# Mutating a minibinder against a Listeria booriae Tox-REase-3 domain

A phenylalanine, flanked by an arginine and a tyrosine, stands out on an otherwise largely polar, helical face of the Tox-REase-3 domain-containing protein from Listeria booriae. This face is the site for a 90-residue minibinder. Every structure and binding outcome here comes from computation, and nothing has been measured.

Target sequence, possibly one domain of the protein: MRMESAGGTDSEGISSSPYSGDLVKVPKPDDAADLLAERVSGESRVRFENDPKGREFDVISDEFVAQAKPALNNLGTKVRSQMRATFEAAKRTGKKVYYQFEGEPAQEVIDKLYEYSERFGVEVVIDTTPLK

Starting binder: QRRFRQYLSARTMERFLRYIQRNGPSKRFRRLLDRAARKVAAADGDANAEGATFESLTTMEQLDAIEDVFSNSTDPEAVEEQLDEFLASQ

This is the structural model for those sequences.
Amino acid sequence: MRMESAGGTDSEGISSSPYSGDLVKVPKPDDAADLLAERVSGESRVRFENDPKGREFDVISDEFVAQAKPALNNLGTKVRSQMRATFEAAKRTGKKVYYQFEGEPAQEVIDKLYEYSERFGVEVVIDTTPLK
Amino acid sequence: QRRFRQYLSARTMERFLRYIQRNGPSKRFRRLLDRAARKVAAADGDANAEGATFESLTTMEQLDAIEDVFSNSTDPEAVEEQLDEFLASQ
Repeated sequence: MRMESAGGTDSEGISSSPYSGDLVKVPKPDDAADLLAERVSGESRVRFENDPKGREFDVISDEFVAQAKPALNNLGTKVRSQMRATFEAAKRTGKKVYYQFEGEPAQEVIDKLYEYSERFGVEVVIDTTPLK
Repeated sequence: QRRFRQYLSARTMERFLRYIQRNGPSKRFRRLLDRAARKVAAADGDANAEGATFESLTTMEQLDAIEDVFSNSTDPEAVEEQLDEFLASQ
């Protein structure tokens, strides 16, 4: 992000990214995250130690920042916020984004994922295969 | 509620943002943007979300706030007027 994140004084370039440091396990149970971590060979239910907002990701692997979601019917500000954080984390760590849905989400959700893929310059994989 | 999002491609949204940054929004449109900015900041977990304004957001957050205004506007006339001004300027 050249970022600019624009008006901030942090992050623009340097190692002060919130998407940095060791991954810390989130203690809250999340069976979908655990199953997705098996599918993509990653760490389930994690956050970056340096993120002051404590943003949680279902899975982070060597290749992906990944989320497991129900088949979402629409977009709202919270969904878009999580998408932005996911794509930004992937960009900052040199990874791709992986979204797993339990069934086919609404077209606007798919369209937004591809739009963010273009905006962030980060590849997205969309997987509608149920986890079980 | 009227959805305006479908009228603008991702690239056109970037041009719209630059237009707003250069020319300033109308008074009514600024109110919509600032309300959306507080929603975006709250969704992002910002400690001072209530103090957020459109200007305080990063560029990607600003685009999200515009998306919220276009998708959920309670003042569709203000949105239409702002879009008309932008489109006429292109």

The binder's helix 1 lies by target E115 and R119, and helix 2 by T77, K78, S81 and R84. Helix 3 spans the site from T77 to F120. All mutations are in the binder, and each mutant is compared with the parent, the best design so far.

## A10→Y and L57→T

A10, in helix 1, rests against target E115 and hydrogen-bonds to R119 through its backbone. L57 is a loop residue with no lasting target contact. The pair is predicted to be very harmful, and the mutant cannot be placed reliably. Tyrosine may be too bulky here, or losing the leucine may disturb the binder's fold.

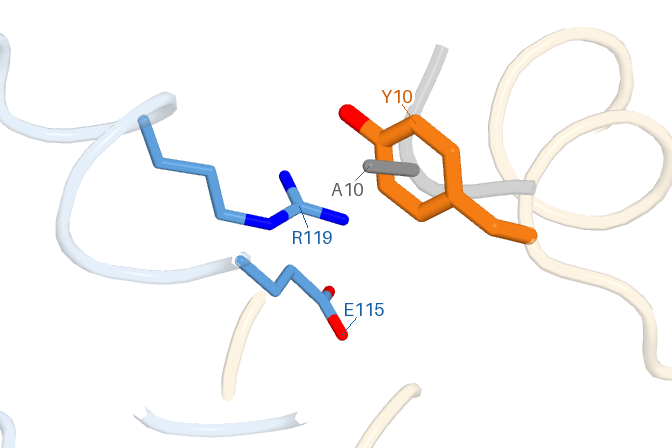
A10→Y laid onto the parent's pose by target E115 and R119, with the old side chain gray, the new one orange and target residues blue. Only one of the repeated predictions is pictured each time, with dashes for its possible hydrogen bonds; the text counts only contacts that most of the models share.

## L63→E and S71→Q

Both positions are in helix 3, where L63 only grazes target R119 and S71 has no regular partner. Computed binding goes up sharply, and this mutant becomes the parent.

E63 forms a salt bridge with R119, while binder E14 loses its own bridge to that arginine. Q71 hydrogen-bonds to target R80 and the backbone of L75. Matching the arginine's charge and extending a polar side chain could both help, despite E63's closeness to the negative target E115. Their separate shares are unknown.

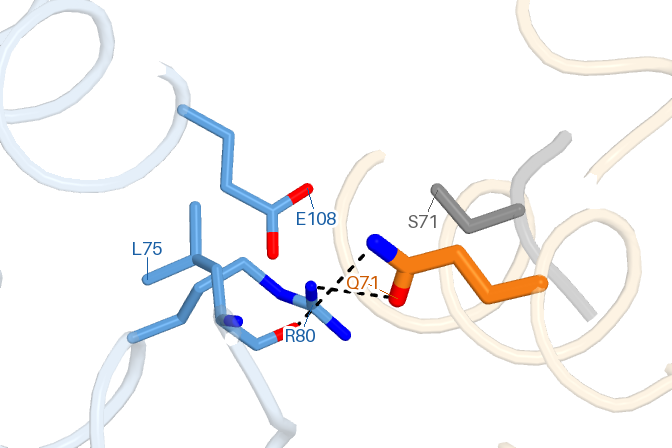
S71→Q with target L75, R80 and E108.

## R35→A

R35, in helix 2, does not engage the target. Trimming it to alanine is predicted to be harmless but no help, so the parent stays. A35 also makes no contact, and this arginine appears dispensable.

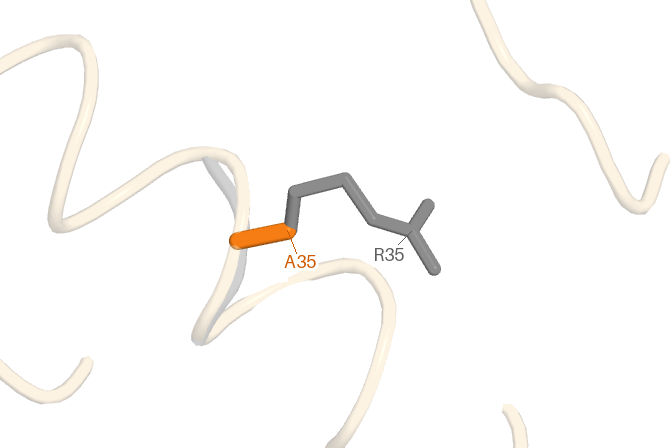
R35→A, with no target residue near enough to draw.

## D46→E and M60→D

Loop residue D46 brushes target K53, and M60 in helix 3 nestles against target R84, Y116, R119 and F120. Predicted affinity is much lower for the mutant.

E46 forms a salt bridge with K53 and D60 forms one with R119. D60 still leans on R84, but contact with both aromatic rings is gone. The new ion pairs probably cannot repay the loss of methionine's nonpolar packing, although neither mutation is tested alone.

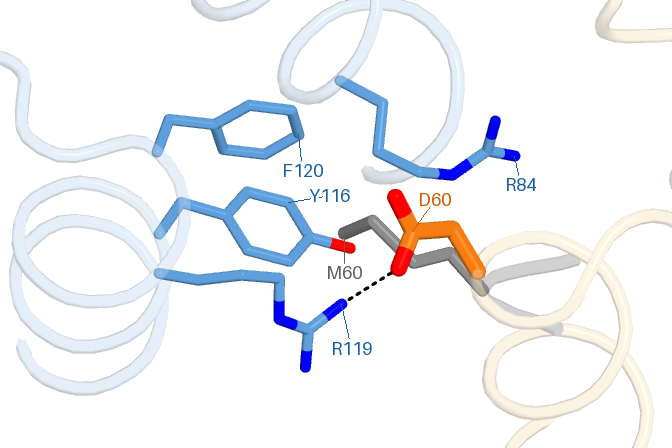
M60→D with target R84, Y116, R119 and F120.

## E61→S and D68→L

In helix 3, E61 lightly touches target R84 and D68 hydrogen-bonds to target T77. The combination is computed to be highly unfavorable, and no dependable binding geometry emerges. Leucine's side chain cannot hydrogen-bond to the threonine, which is one possible cause. Serine may also weaken the helix.

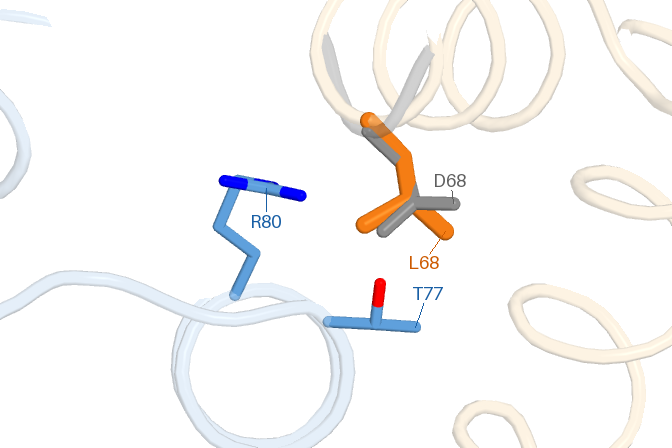
D68→L laid onto the parent's pose by target T77 and R80.

## Y7→R

Y7 sits in a loop near the binder's N-terminus, without a consistent target contact. Computed binding holds level, and the mutation is not kept. R7 only skims target E108, so the opposite charges seem to meet too loosely to matter.

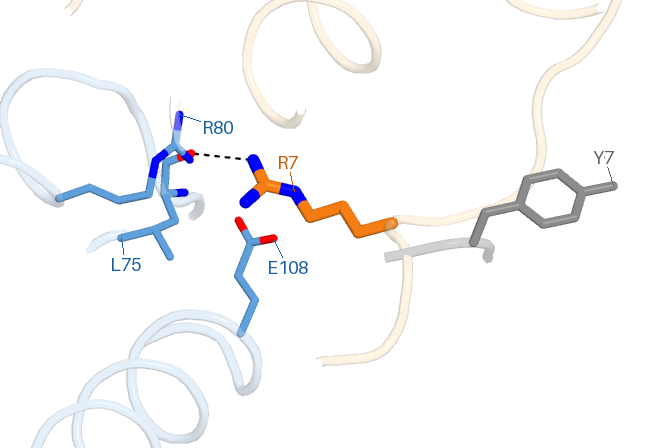
Y7→R, with the parent laid onto the mutant's pose, by target L75, R80 and E108.

## T59→P and M60→F

T59, in helix 3, has no target partner, while M60 lies against target R84, Y116, R119 and F120. Together the mutations are predicted to impair binding severely, and the mutant's placement is uncertain. A rigid ring may not fit where flexible methionine does, or proline may distort the start of the helix.

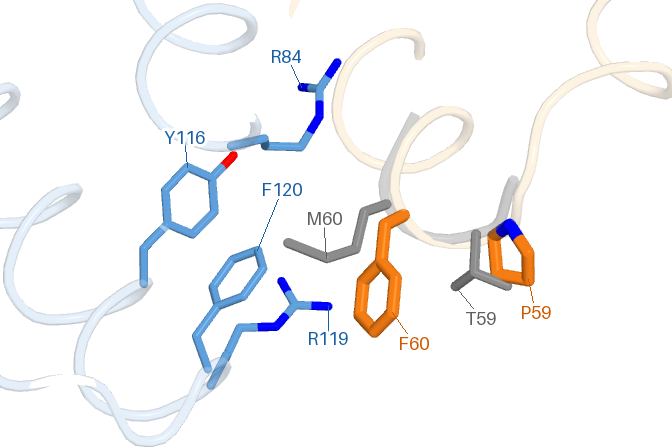
M60→F and T59→P laid onto the parent's pose by target R84, Y116, R119 and F120.

## M13→R

M13, in helix 1, makes no sustained contact with the target. Arginine here is predicted to be helpful, and the mutant becomes the parent, carrying E63 and Q71 with it.

R13 forms a salt bridge with target E115, which seems to outweigh the like charge of target K112 nearby. Elsewhere, binder D64 settles against target R84, and binder E67 loses a salt bridge to target R80.

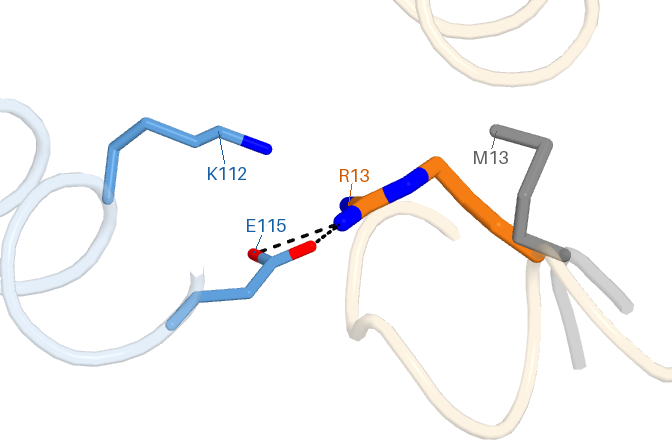
M13→R with target K112 and E115.

## E14→R and K39→L

E14 in helix 1 now only grazes target R119, and K39 in helix 2 just reaches target T77. Predicted affinity is about the same, so the parent stands. R14 puts a positive charge near R119, and L39 remains a glancing contact. Both positions seem too peripheral to count for much.

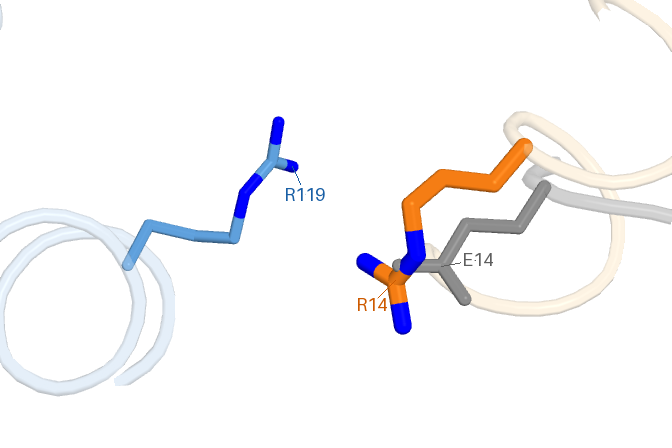
E14→R with target R119.

## E61→Q

E61 has only marginal contact with target R84. Removing its charge is computed to be neutral, and the mutation is dropped. Q61 touches R84 just as lightly. The charge appears unnecessary, which points toward D68→L as the likelier problem in the earlier pair, though serine need not behave like glutamine.

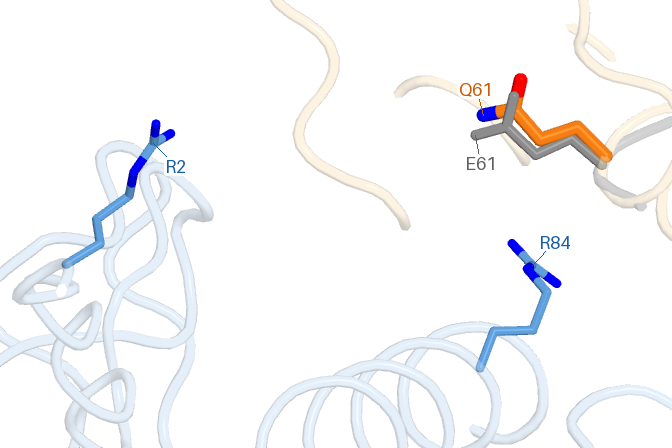
E61→Q with target R2 and R84.

## E55→S

E55 is a loop residue that stays clear of the target. Computed binding scarcely moves with serine, and the parent is retained. S55 finds no partner either, as expected for a position outside the interface.

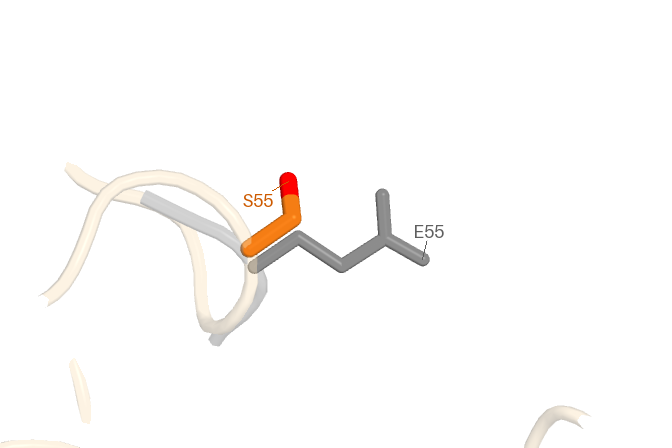
E55→S, with no target residue within drawing range.

## E63→D and D64→W

E63 forms a salt bridge with target R119, close to E115. Its helix 3 neighbor D64 lies against target R80 and R84 and pairs with both charges. This mutant is predicted to be very harmful to binding, and it has no trustworthy placement. Tryptophan removes the charge between the arginines and adds considerable bulk, while the shorter D63 may fall short of R119. Either could contribute.

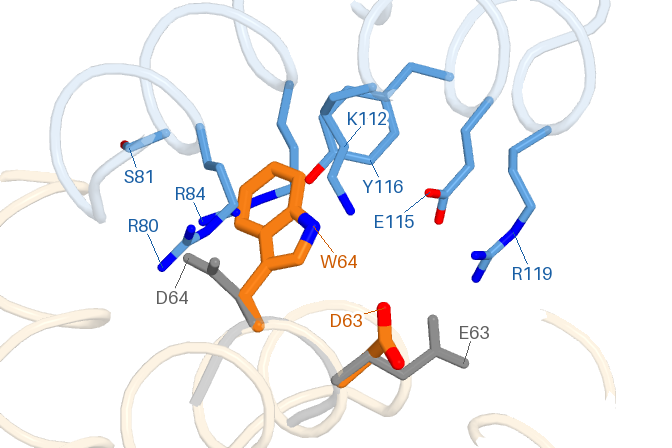
D64→W and E63→D laid onto the parent's pose by target R80, S81, R84, K112, E115, Y116 and R119.

## R13→D

R13 forms a salt bridge with target E115 and sits near target K112. Computed binding goes down when its charge is reversed.

D13 engages neither residue. Helix 3 also loses packing, between binder M60 and target Y116, D64 and R84, and E67 and R80. Since arginine outperforms both methionine and aspartate, this position seems to favor a long, positive side chain that reaches E115.

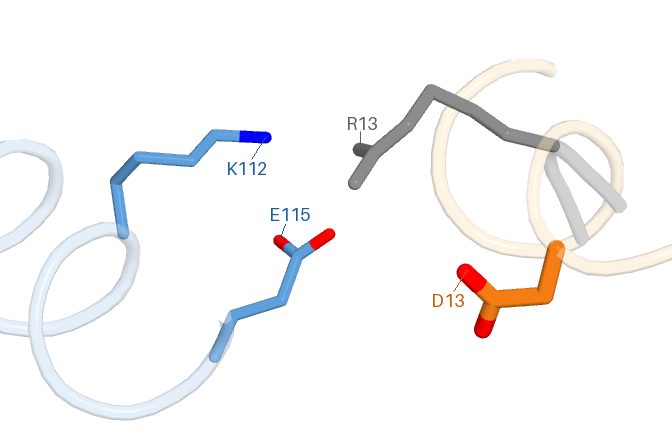
R13→D with target K112 and E115.

## A10→K and E63→V

A10 rests against target E115, and E63 pairs with target R119. The double mutation is computed to be strongly unfavorable.

K10 only brushes E115 despite its opposite charge, and V63 has no partner. Binder D64 gains a hydrogen bond to target Y116, but its packing against R84 goes, as do binder E67's against R80 and D68's hydrogen bond to T77. E67 also comes near target E115. Losing the R119 bridge plausibly unsettles helix 3, though K10 may share the blame.

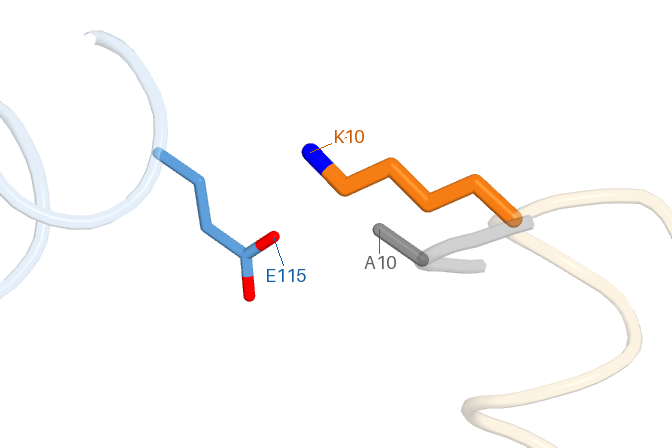
A10→K, with the parent laid onto the mutant's pose, by target E115.

## A10→E

Here A10, which lies against target E115, is mutated alone. Glutamate is predicted to be harmless but brings no gain, and alanine stays.

E10 keeps the packing and forms a salt bridge with target R119. It also sits near the negative target E115 and E118, while binder R13 comes close to R119. Attraction and repulsion may roughly cancel. Position 10 evidently has room for more than alanine.

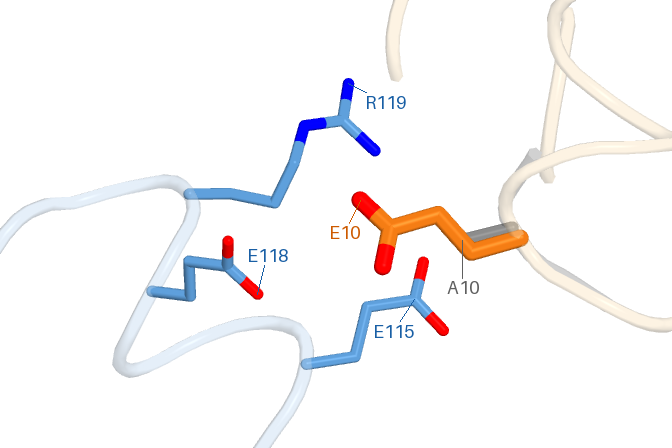
A10→E with target E115, E118 and R119.

## A10→S and A43→G

A10 contacts target E115, and the backbone of A43, in helix 2, hydrogen-bonds to target S81. Predicted affinity is far lower with the two mutations.

S10 keeps its packing and adds a hydrogen bond to E115, but G43 hardly reaches S81. The salt bridge from binder D46 to target K53 and the hydrogen bond from binder D68 to target T77 disappear, although D68 now leans on T77 and binder E67 pairs with target R80. Glycine may loosen helix 2, making it the likelier cause, but it is not tested alone.

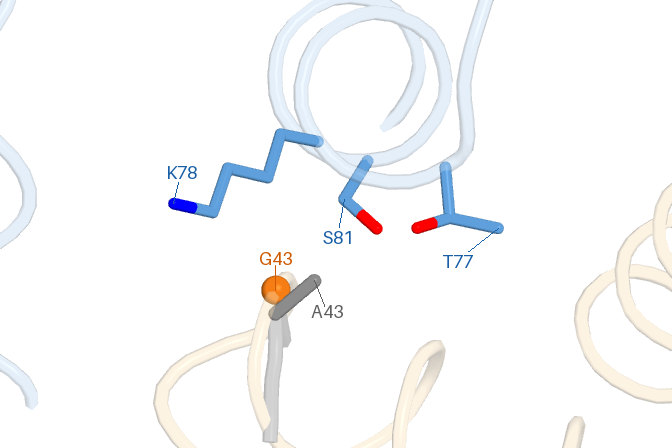
A43→G with target T77, K78 and S81.

## D64→N and D68→E

D64 forms salt bridges with target R80 and R84, and D68 hydrogen-bonds to target T77. These conservative mutations are predicted to impair binding greatly.

N64 lies against R80 and hydrogen-bonds to it and to S81, but no longer engages R84. E68 keeps the T77 bond and adds a salt bridge to R80. Backbone hydrogen bonds from binder A43 to target S81 and binder D44 to target K53 are lost. Neutralizing position 64 is the likelier cause, consistent with the tryptophan mutant, though a longer side chain at 68 could also shift the fit.

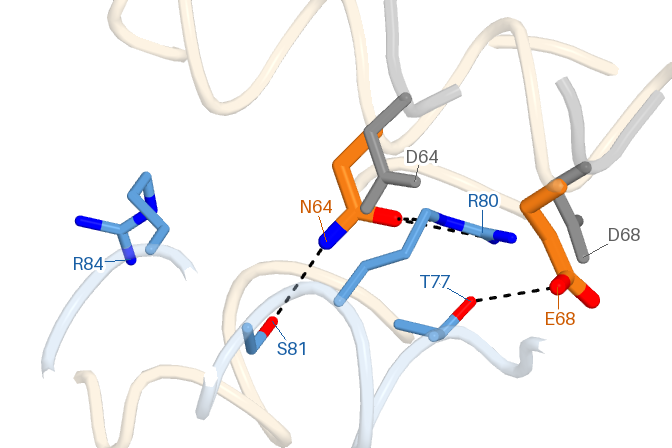
D64→N and D68→E with target T77, R80, S81 and R84.

## The resulting design

The best design carries M13→R, L63→E and S71→Q. Its predicted binding is far better than the starting binder's, and its interface is modelled with confidence.

Final binder: QRRFRQYLSARTRERFLRYIQRNGPSKRFRRLLDRAARKVAAADGDANAEGATFESLTTMEQEDAIEDVFQNSTDPEAVEEQLDEFLASQ

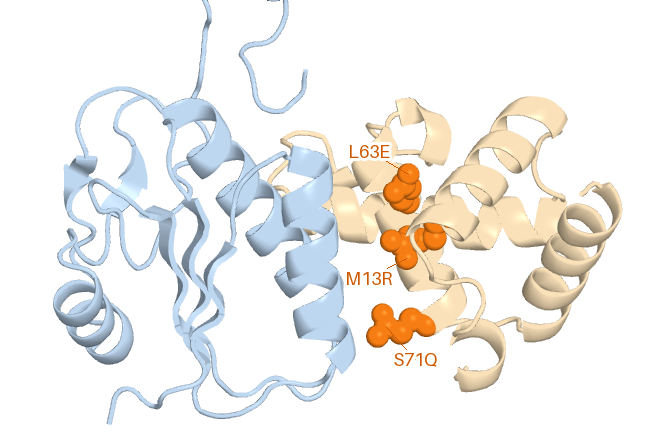
The final complex, with the target pale blue, the binder pale orange and the side chains that differ from the start as orange spheres.

## What this target wants

The predictions favor an acidic helix 3 facing the target's basic residues. Binder D64 pairs with target R80 and R84, E63 with R119, and E67 with K112. Around these, they favor flexible, nonpolar M60 against target Y116 and F120, D68 bonding to T77, and a long polar Q71 reaching R80 and the L75 backbone. Most of this evidence comes from double mutants or modelled contacts. The clearest single preference is arginine at binder position 13, opposite target E115.

Helix 2 and the following loop supply further contacts: binder V40 meets target T77, A43 and D44 bond to S81, D44 pairs with R84, and D46 with K53. Binder positions 7, 10, 14, 35, 39, 55 and 61 each tolerate at least one substitution without predicted gain.

The predictions argue against aspartate at 13 and, less directly, against removing the charge at 63 or 64, replacing M60 or D68, or putting glycine at 43 or proline at 59. New salt bridges are not enough in themselves, since computed binding falls in the mutants that gain them while losing the aromatic contacts of M60 or the charge of D64.